The surface this binder covers is a largely hydrophobic patch of beta sheet, with an exposed edge strand, on the head-to-tail connector protein from Weiservirinae.

Target: MTPTVGRVVHYRRPGRPDAPPQAAIITDVGPDTEDGSMPAVALAVLDSANACVRFLSDVPFTYVPTPGHWSWPPRV

Starting minibinder: QSRVERLFSLLLENESEEFVDELFRMLEGLPSEDSEFVITDYTRKGEEDRLTKRQLRRMLRQLRRKIRIRKRERERQRQ

The two are predicted to dock like this:
Amino acid sequence: MTPTVGRVVHYRRPGRPDAPPQAAIITDVGPDTEDGSMPAVALAVLDSANACVRFLSDVPFTYVPTPGHWSWPPRV
Amino acid sequence: QSRVERLFSLLLENESEEFVDELFRMLEGLPSEDSEFVITDYTRKGEEDRLTKRQLRRMLRQLRRKIRIRKRERERQRQ
């Protein structure tokens, strides 16, 4: 599945390994990787616990729940 | 362009009703109309926009309306 701007994804906040993922929207897609792996993206992340949205850049992808990374929602 | 304008332009251009719905859900969980909501850009030294629940609800309603109008207009042009 290819990430595109406007797509809703999950993000896990650094330093909070047991916290549930946060909803985020892709704001930009990084360059294609040389090995064909998933690109890094920029996000706007919804932090419901703190009533805020955070713009982040250079967020890497993960298949395994990992702080500081984006991932596909379970039902993409 | 402010942080709220940047977010809303993105949501409008991509017609991202799912994210708009997430924002409404979070918003209605805030305790009062004067509760603050913050939009922070960590890519630019943490610049922030602050809005009240009331202001954000009004803006989200307008955004959702604009998205729906845009979708209807696109569908009409396809017919």

Every structure and binding verdict here comes from computation rather than measurement.

The 79-residue binder pairs its strand with the target's edge at A51, V53 and F55, while two helices cover the neighbouring sheet. Each round edits the best design so far, the parent.

Round 1 is M26F, where the second helix's methionine rests on target L46, S48 and A51. Given this edit, the variant is expected to fall far short of the parent in binding. No reliable pose emerges; perhaps a rigid ring cannot fit where the flexible chain does.

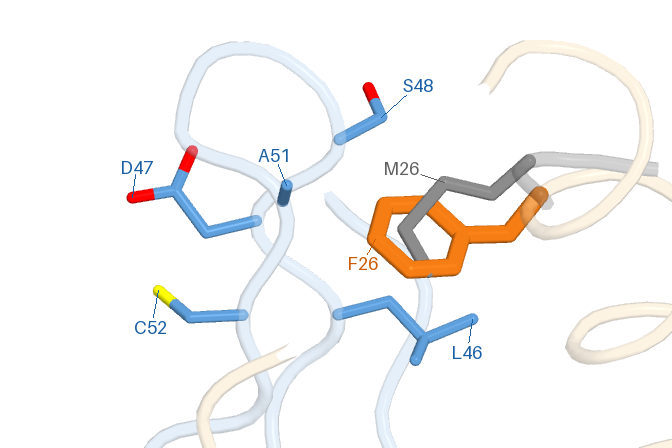
M26F beside target L46, S48 and A51, with the old side chain gray, the new one orange and target residues blue. Throughout, dashed lines are the polar contacts of just the one model drawn; only those that persist from model to model count as bonds in the text.

Round 2, F19Q, replaces a second-helix ring that touches target V8, A23, A24, I25 and L46. Carrying it, the binder is predicted to be severely impaired. Its placement becomes uncertain, plausibly because a polar amide covers this greasy patch poorly.

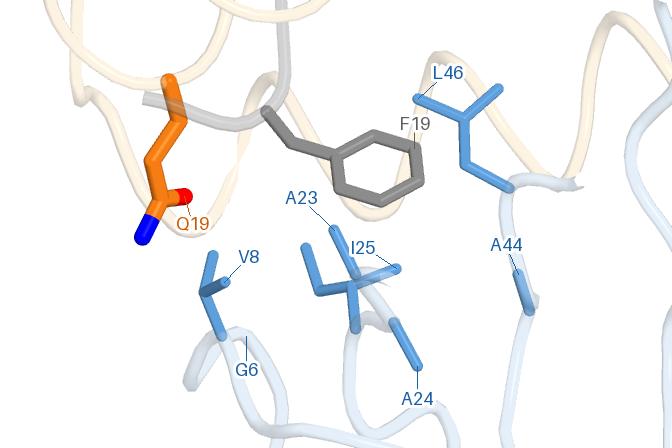
F19Q, overlaid on the parent's pose, near target V8, I25 and L46.

Round 3, R3I + F19H, changes that same ring and a first-helix arginine that grazes target F55. The model estimates that the pair greatly diminishes binding. There are no trustworthy contacts to read, though histidine, like glutamine, may be too polar here.

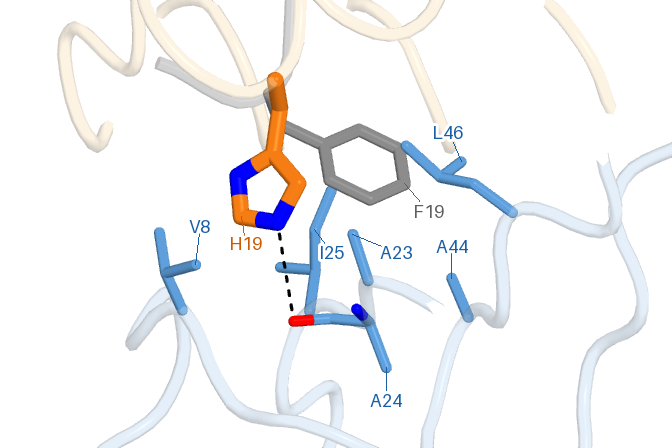
F19H among target V8, A23, I25 and L46.

Round 4 is L7E + L30Y. The first-helix L7 lies against target V53, and the loop residue L30 brushes target A51. Once both edits are introduced, the predicted interaction weakens sharply. The docking is unresolved. Burying a charge at position 7 could be costly, but the tyrosine may contribute.

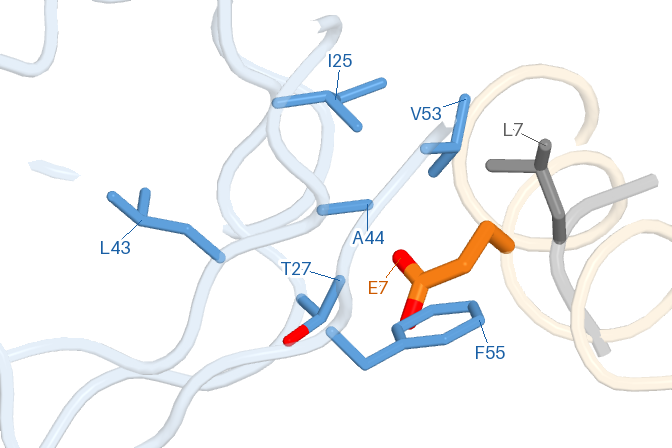
L7E, superposed on the parent's pose, near target V53 and F55.

Round 5, M26Y, returns to the methionine over target L46, S48 and A51. The variant is expected to bind far less well than the parent. As with phenylalanine, no dependable pose results, suggesting too little room for an aromatic ring.

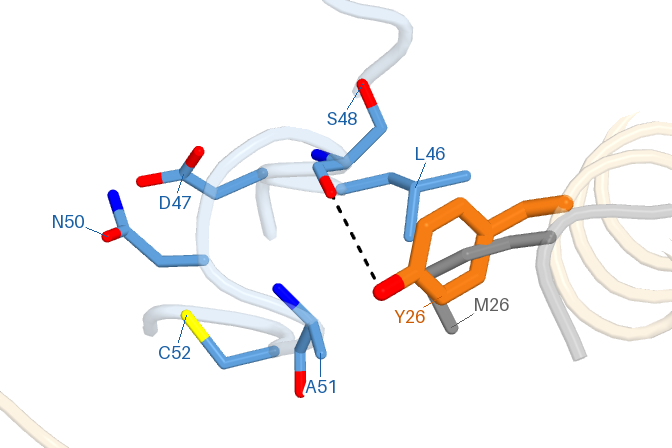
M26Y beside target L46, S48 and A51.

Round 6 is L10D + E22N. On the first helix, L10 covers target I25 and T27; on the second, E22 skims target L46. With both edits, modelled binding is badly impaired. The binder cannot be placed reliably, and I suspect the aspartate facing a mostly nonpolar surface, although it is not tested alone.

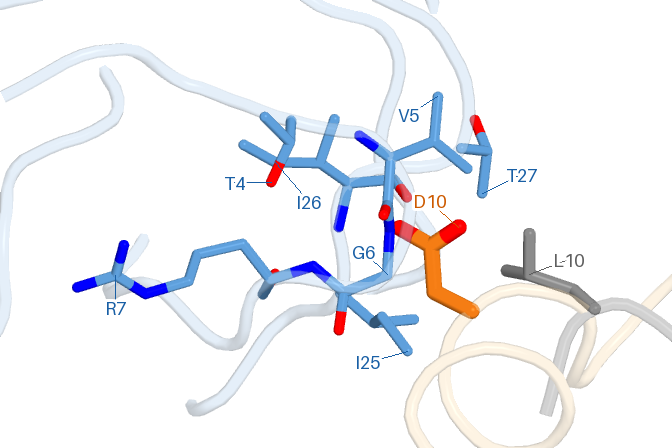
L10D, laid over the parent's pose, near target I25 and T27.

Round 7, R3I + E18L, changes residues that only graze target F55 and V8, respectively. The model estimates that the pair diminishes binding. Binder I3 now sits against target F55 and binder E22 against target L46, while L18 finds no steady partner. The added contacts do not explain the loss.

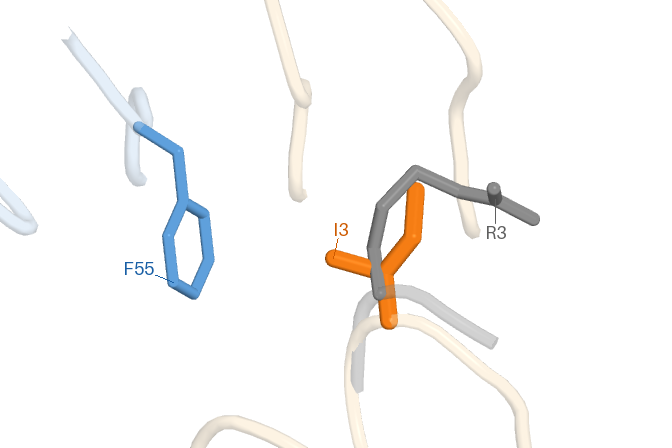
R3I next to target F55.

Round 8 applies R3P + L10I, still to the starting design, where R3 brushes target F55 and L10 covers target I25 and T27. Given these edits, the variant is expected to far surpass the parent, and it becomes the new parent. P3 still only brushes target F55, and I10 keeps target T27. Binder E18 and T43 gain target V8 and F55, respectively, while binder Y42 loses target L56. Branched isoleucine may fit better, or proline may suit the helix's first turn; neither can be credited separately.

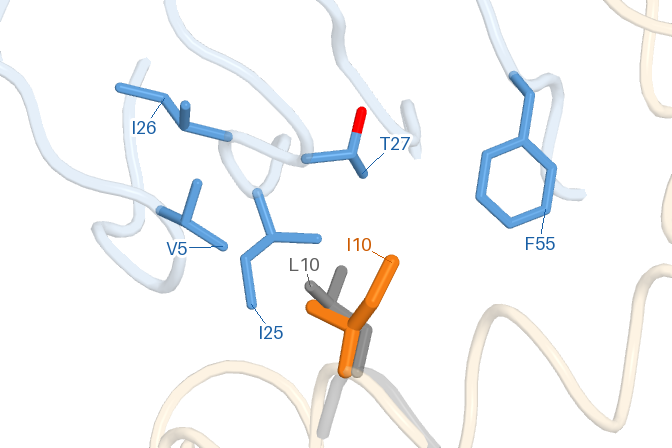
L10I beside target I25 and T27.

Round 9, I10M + D41N, alters the isoleucine on target T27 and a strand aspartate on target F55. Carrying both, the binder is predicted to bind much more weakly. M10 shifts to target I25 and N41 keeps target F55, but binder I39 and T43 lose that ring, and T43 also loses target L56. A loosened strand end could account for the drop.

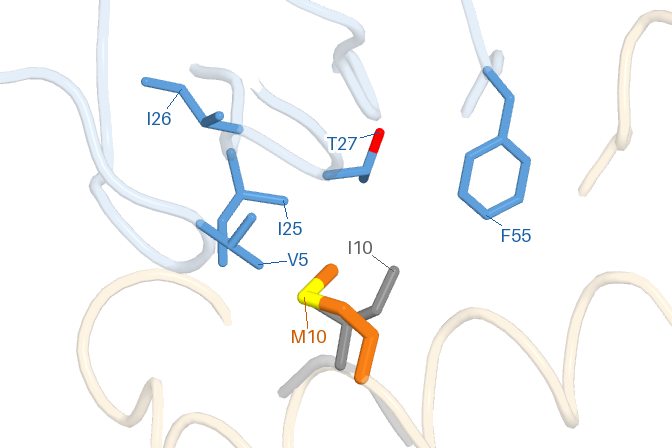
I10M near target I25, T27 and F55.

Round 10 is E22L, at a glutamate that in this parent touches target A23. The model estimates that it boosts binding, so the edit is carried forward. Leucine makes only glancing contact with target V8, A23 and L46, so the benefit may come from removing a charge beside a hydrophobic patch more than from tight packing.

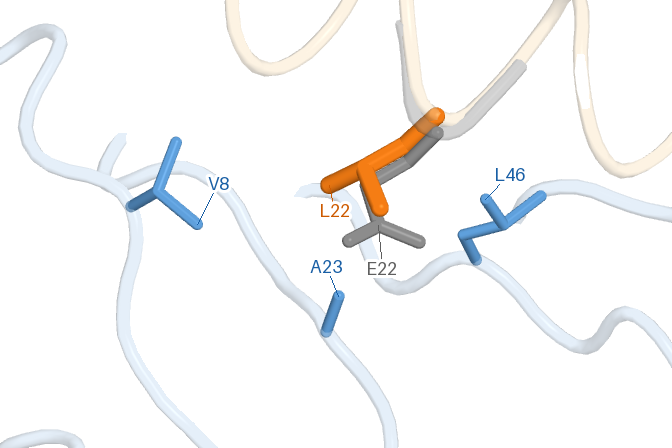
E22L facing target V8, A23 and L46.

Round 11, E18D, shortens the second-helix acid lying on target V8. Once it is introduced, the predicted interaction persists essentially unaltered, and the parent stays. Aspartate still reaches that valine, so the extra length seems dispensable here.

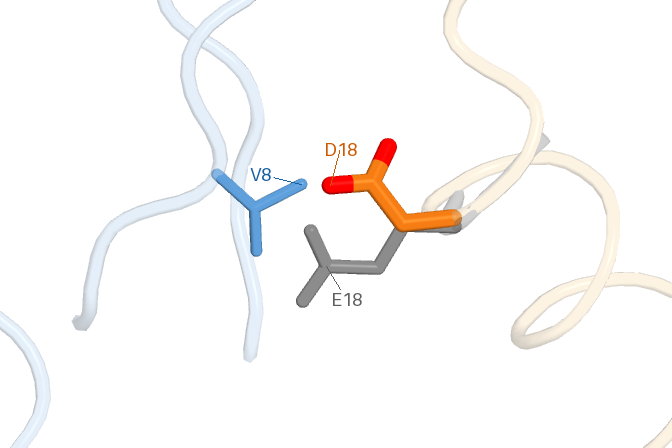
E18D next to target V8.

Round 12 is E18D + L22E, changing the acid on target V8 and the leucine skimming target V8, A23 and L46. This variant is expected to fall far behind the parent. D18 now barely reaches target V8, and E22 grazes target A23 and L46. Since E18D alone is neutral, the restored charge at 22 is the likelier cause, perhaps compounded by the shorter acid.

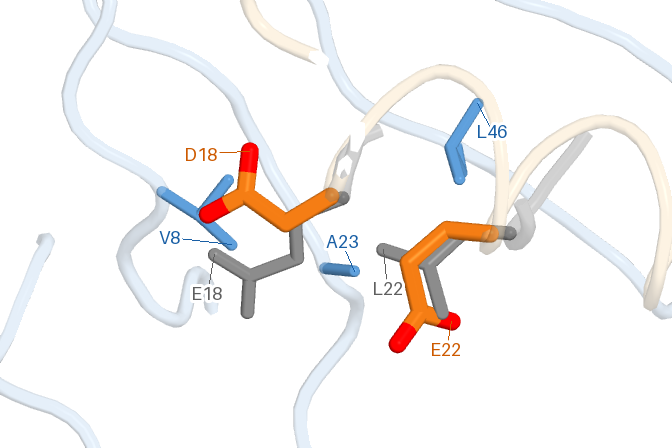
E18D + L22E near target V8, A23 and L46.

Round 13 is R6V + S16T. The first-helix R6 leans on target F55, and the loop serine lightly touches target G6, V8 and I25. With both edits, computed binding is about unchanged, and neither is kept. V6 holds target F55, while T16 hydrogen-bonds to the target's G6 backbone and meets its I25. Binder L22 gains target L46 but binder L7 loses target V53, so the changes may cancel.

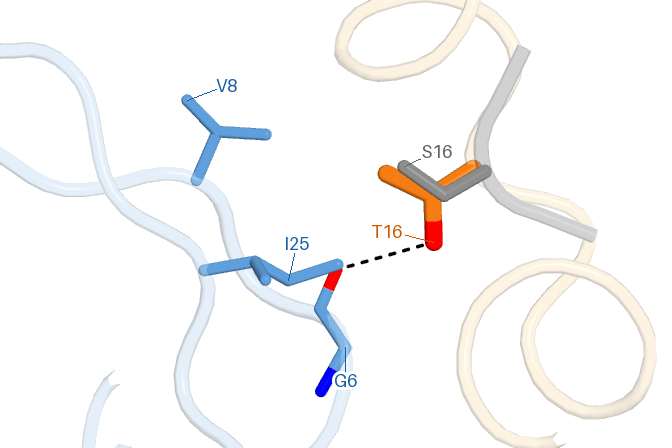
S16T beside target G6, V8 and I25.

Round 14, I10Y + L11V, replaces the isoleucine on target T27 and a neighbour that just reaches target I25. The model estimates a large loss of binding. Y10 spreads across target V5, T27 and F55, while V11 remains peripheral. Wider contact does not explain a loss, though the bulky ring might disturb how the helix sits.

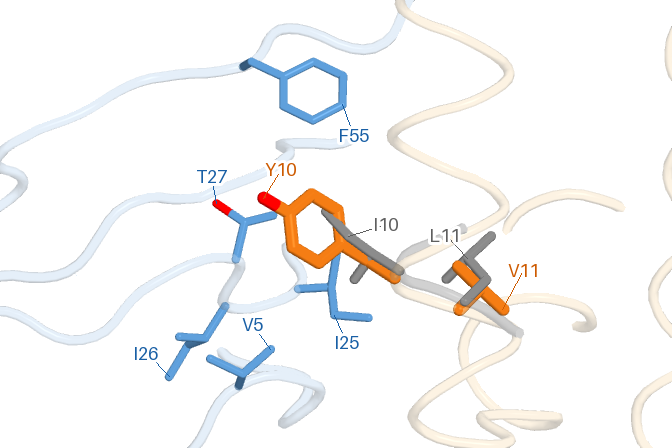
I10Y + L11V near target V5, I25, T27 and F55.

Round 15, L7V + I39F, changes a helix residue and a strand residue that both press on target V53 and F55. With these in place, the modelled interaction weakens greatly. V7 keeps only target F55 and F39 only target V53, and binder Y42 loses its backbone hydrogen bond to target F55. Redistributing the bulk may pry the strand pairing open.

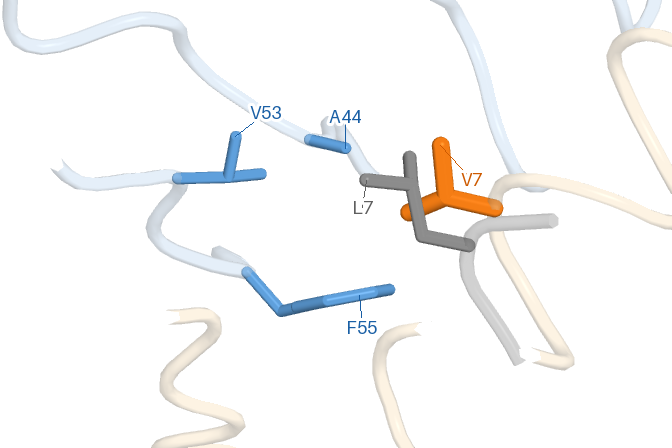
L7V facing target A44, V53 and F55.

Round 16 is L7F + M26E, at the leucine on target V53 and F55 and the methionine on target S48 and A51. The variant is expected to trail the parent by a wide margin. F7 adds target A44, and E26 touches target L46 and hydrogen-bonds to target S48, but binder F19 and L23 both lose target L46. Either the larger ring or the new charge could be displacing the second helix.

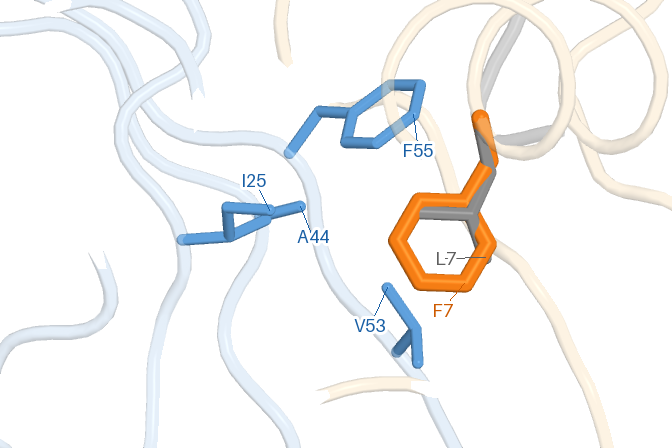
L7F among target I25, A44, V53 and F55.

Round 17, I10N + E18D, alters the residues resting on target T27 and V8. Carrying the pair, the binder is heavily impaired in predicted binding. N10 only skims the target around T27, D18 has no stable contact, and binder M26 loses target A51. Given round 11, the polar residue at 10 is the main suspect.

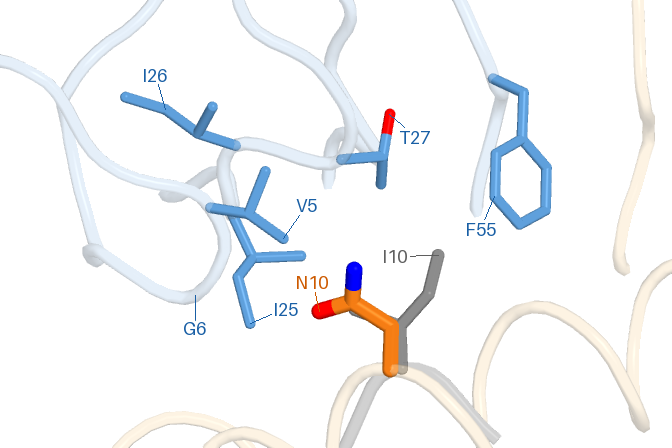
I10N near target V5, I25, I26 and T27.

Round 18, R6I + M26V, changes the arginine on target F55 and the methionine on target S48 and A51. The model estimates little change in binding, so the parent stays. I6 retains target F55, V26 touches target L46, S48 and A51, and binder L30 gains target A51, while binder T43 loses target F55. A compact aliphatic residue seems acceptable at 26.

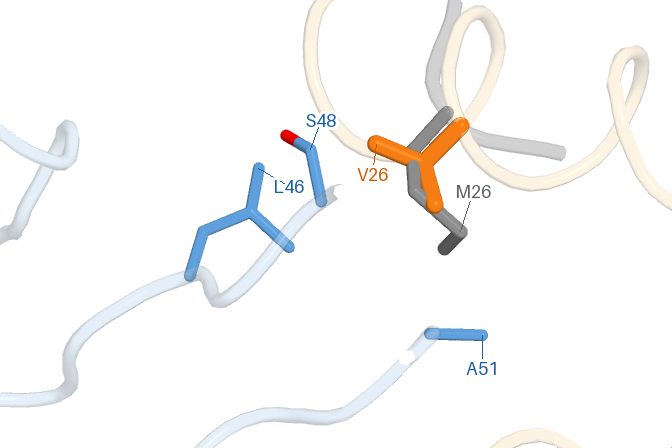
M26V beside target L46, S48 and A51.

The best design overall carries R3P + L10I + E22L and is predicted to bind far better than the start, with a confidently modelled interface.

Final sequence: QSPVERLFSILLENESEEFVDLLFRMLEGLPSEDSEFVITDYTRKGEEDRLTKRQLRRMLRQLRRKIRIRKRERERQRQ

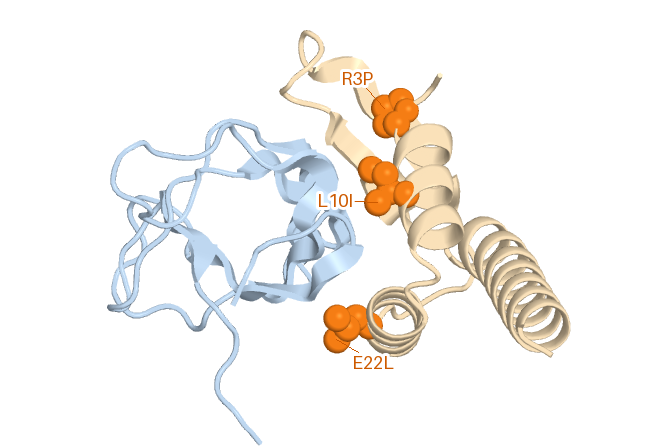
The final complex, with the target pale blue, the binder pale orange and side chains that differ from the start as orange spheres.

For this target, the predictions favor a paired edge strand backed by closely fitting hydrophobic side chains. Binder V38, T40 and Y42 supply backbone hydrogen bonds to target A51, V53 and F55, with binder F37 and I39 packing alongside. On the binder's helices, the preferred set is phenylalanine at 19, leucine at 7 and 22, isoleucine at 10 (favored together with proline at 3), and methionine or possibly valine at 26. Positions 6 and 16 look tolerant, and 18 accepts either acid in the best design.

The predictions argue against polar residues at 19, aromatics at 26 and glutamate at 22. With less certainty, because those edits come in pairs, they also discourage resizing 7 and 39, putting a charge at 7 or 26, and making 10 polar, longer or aromatic.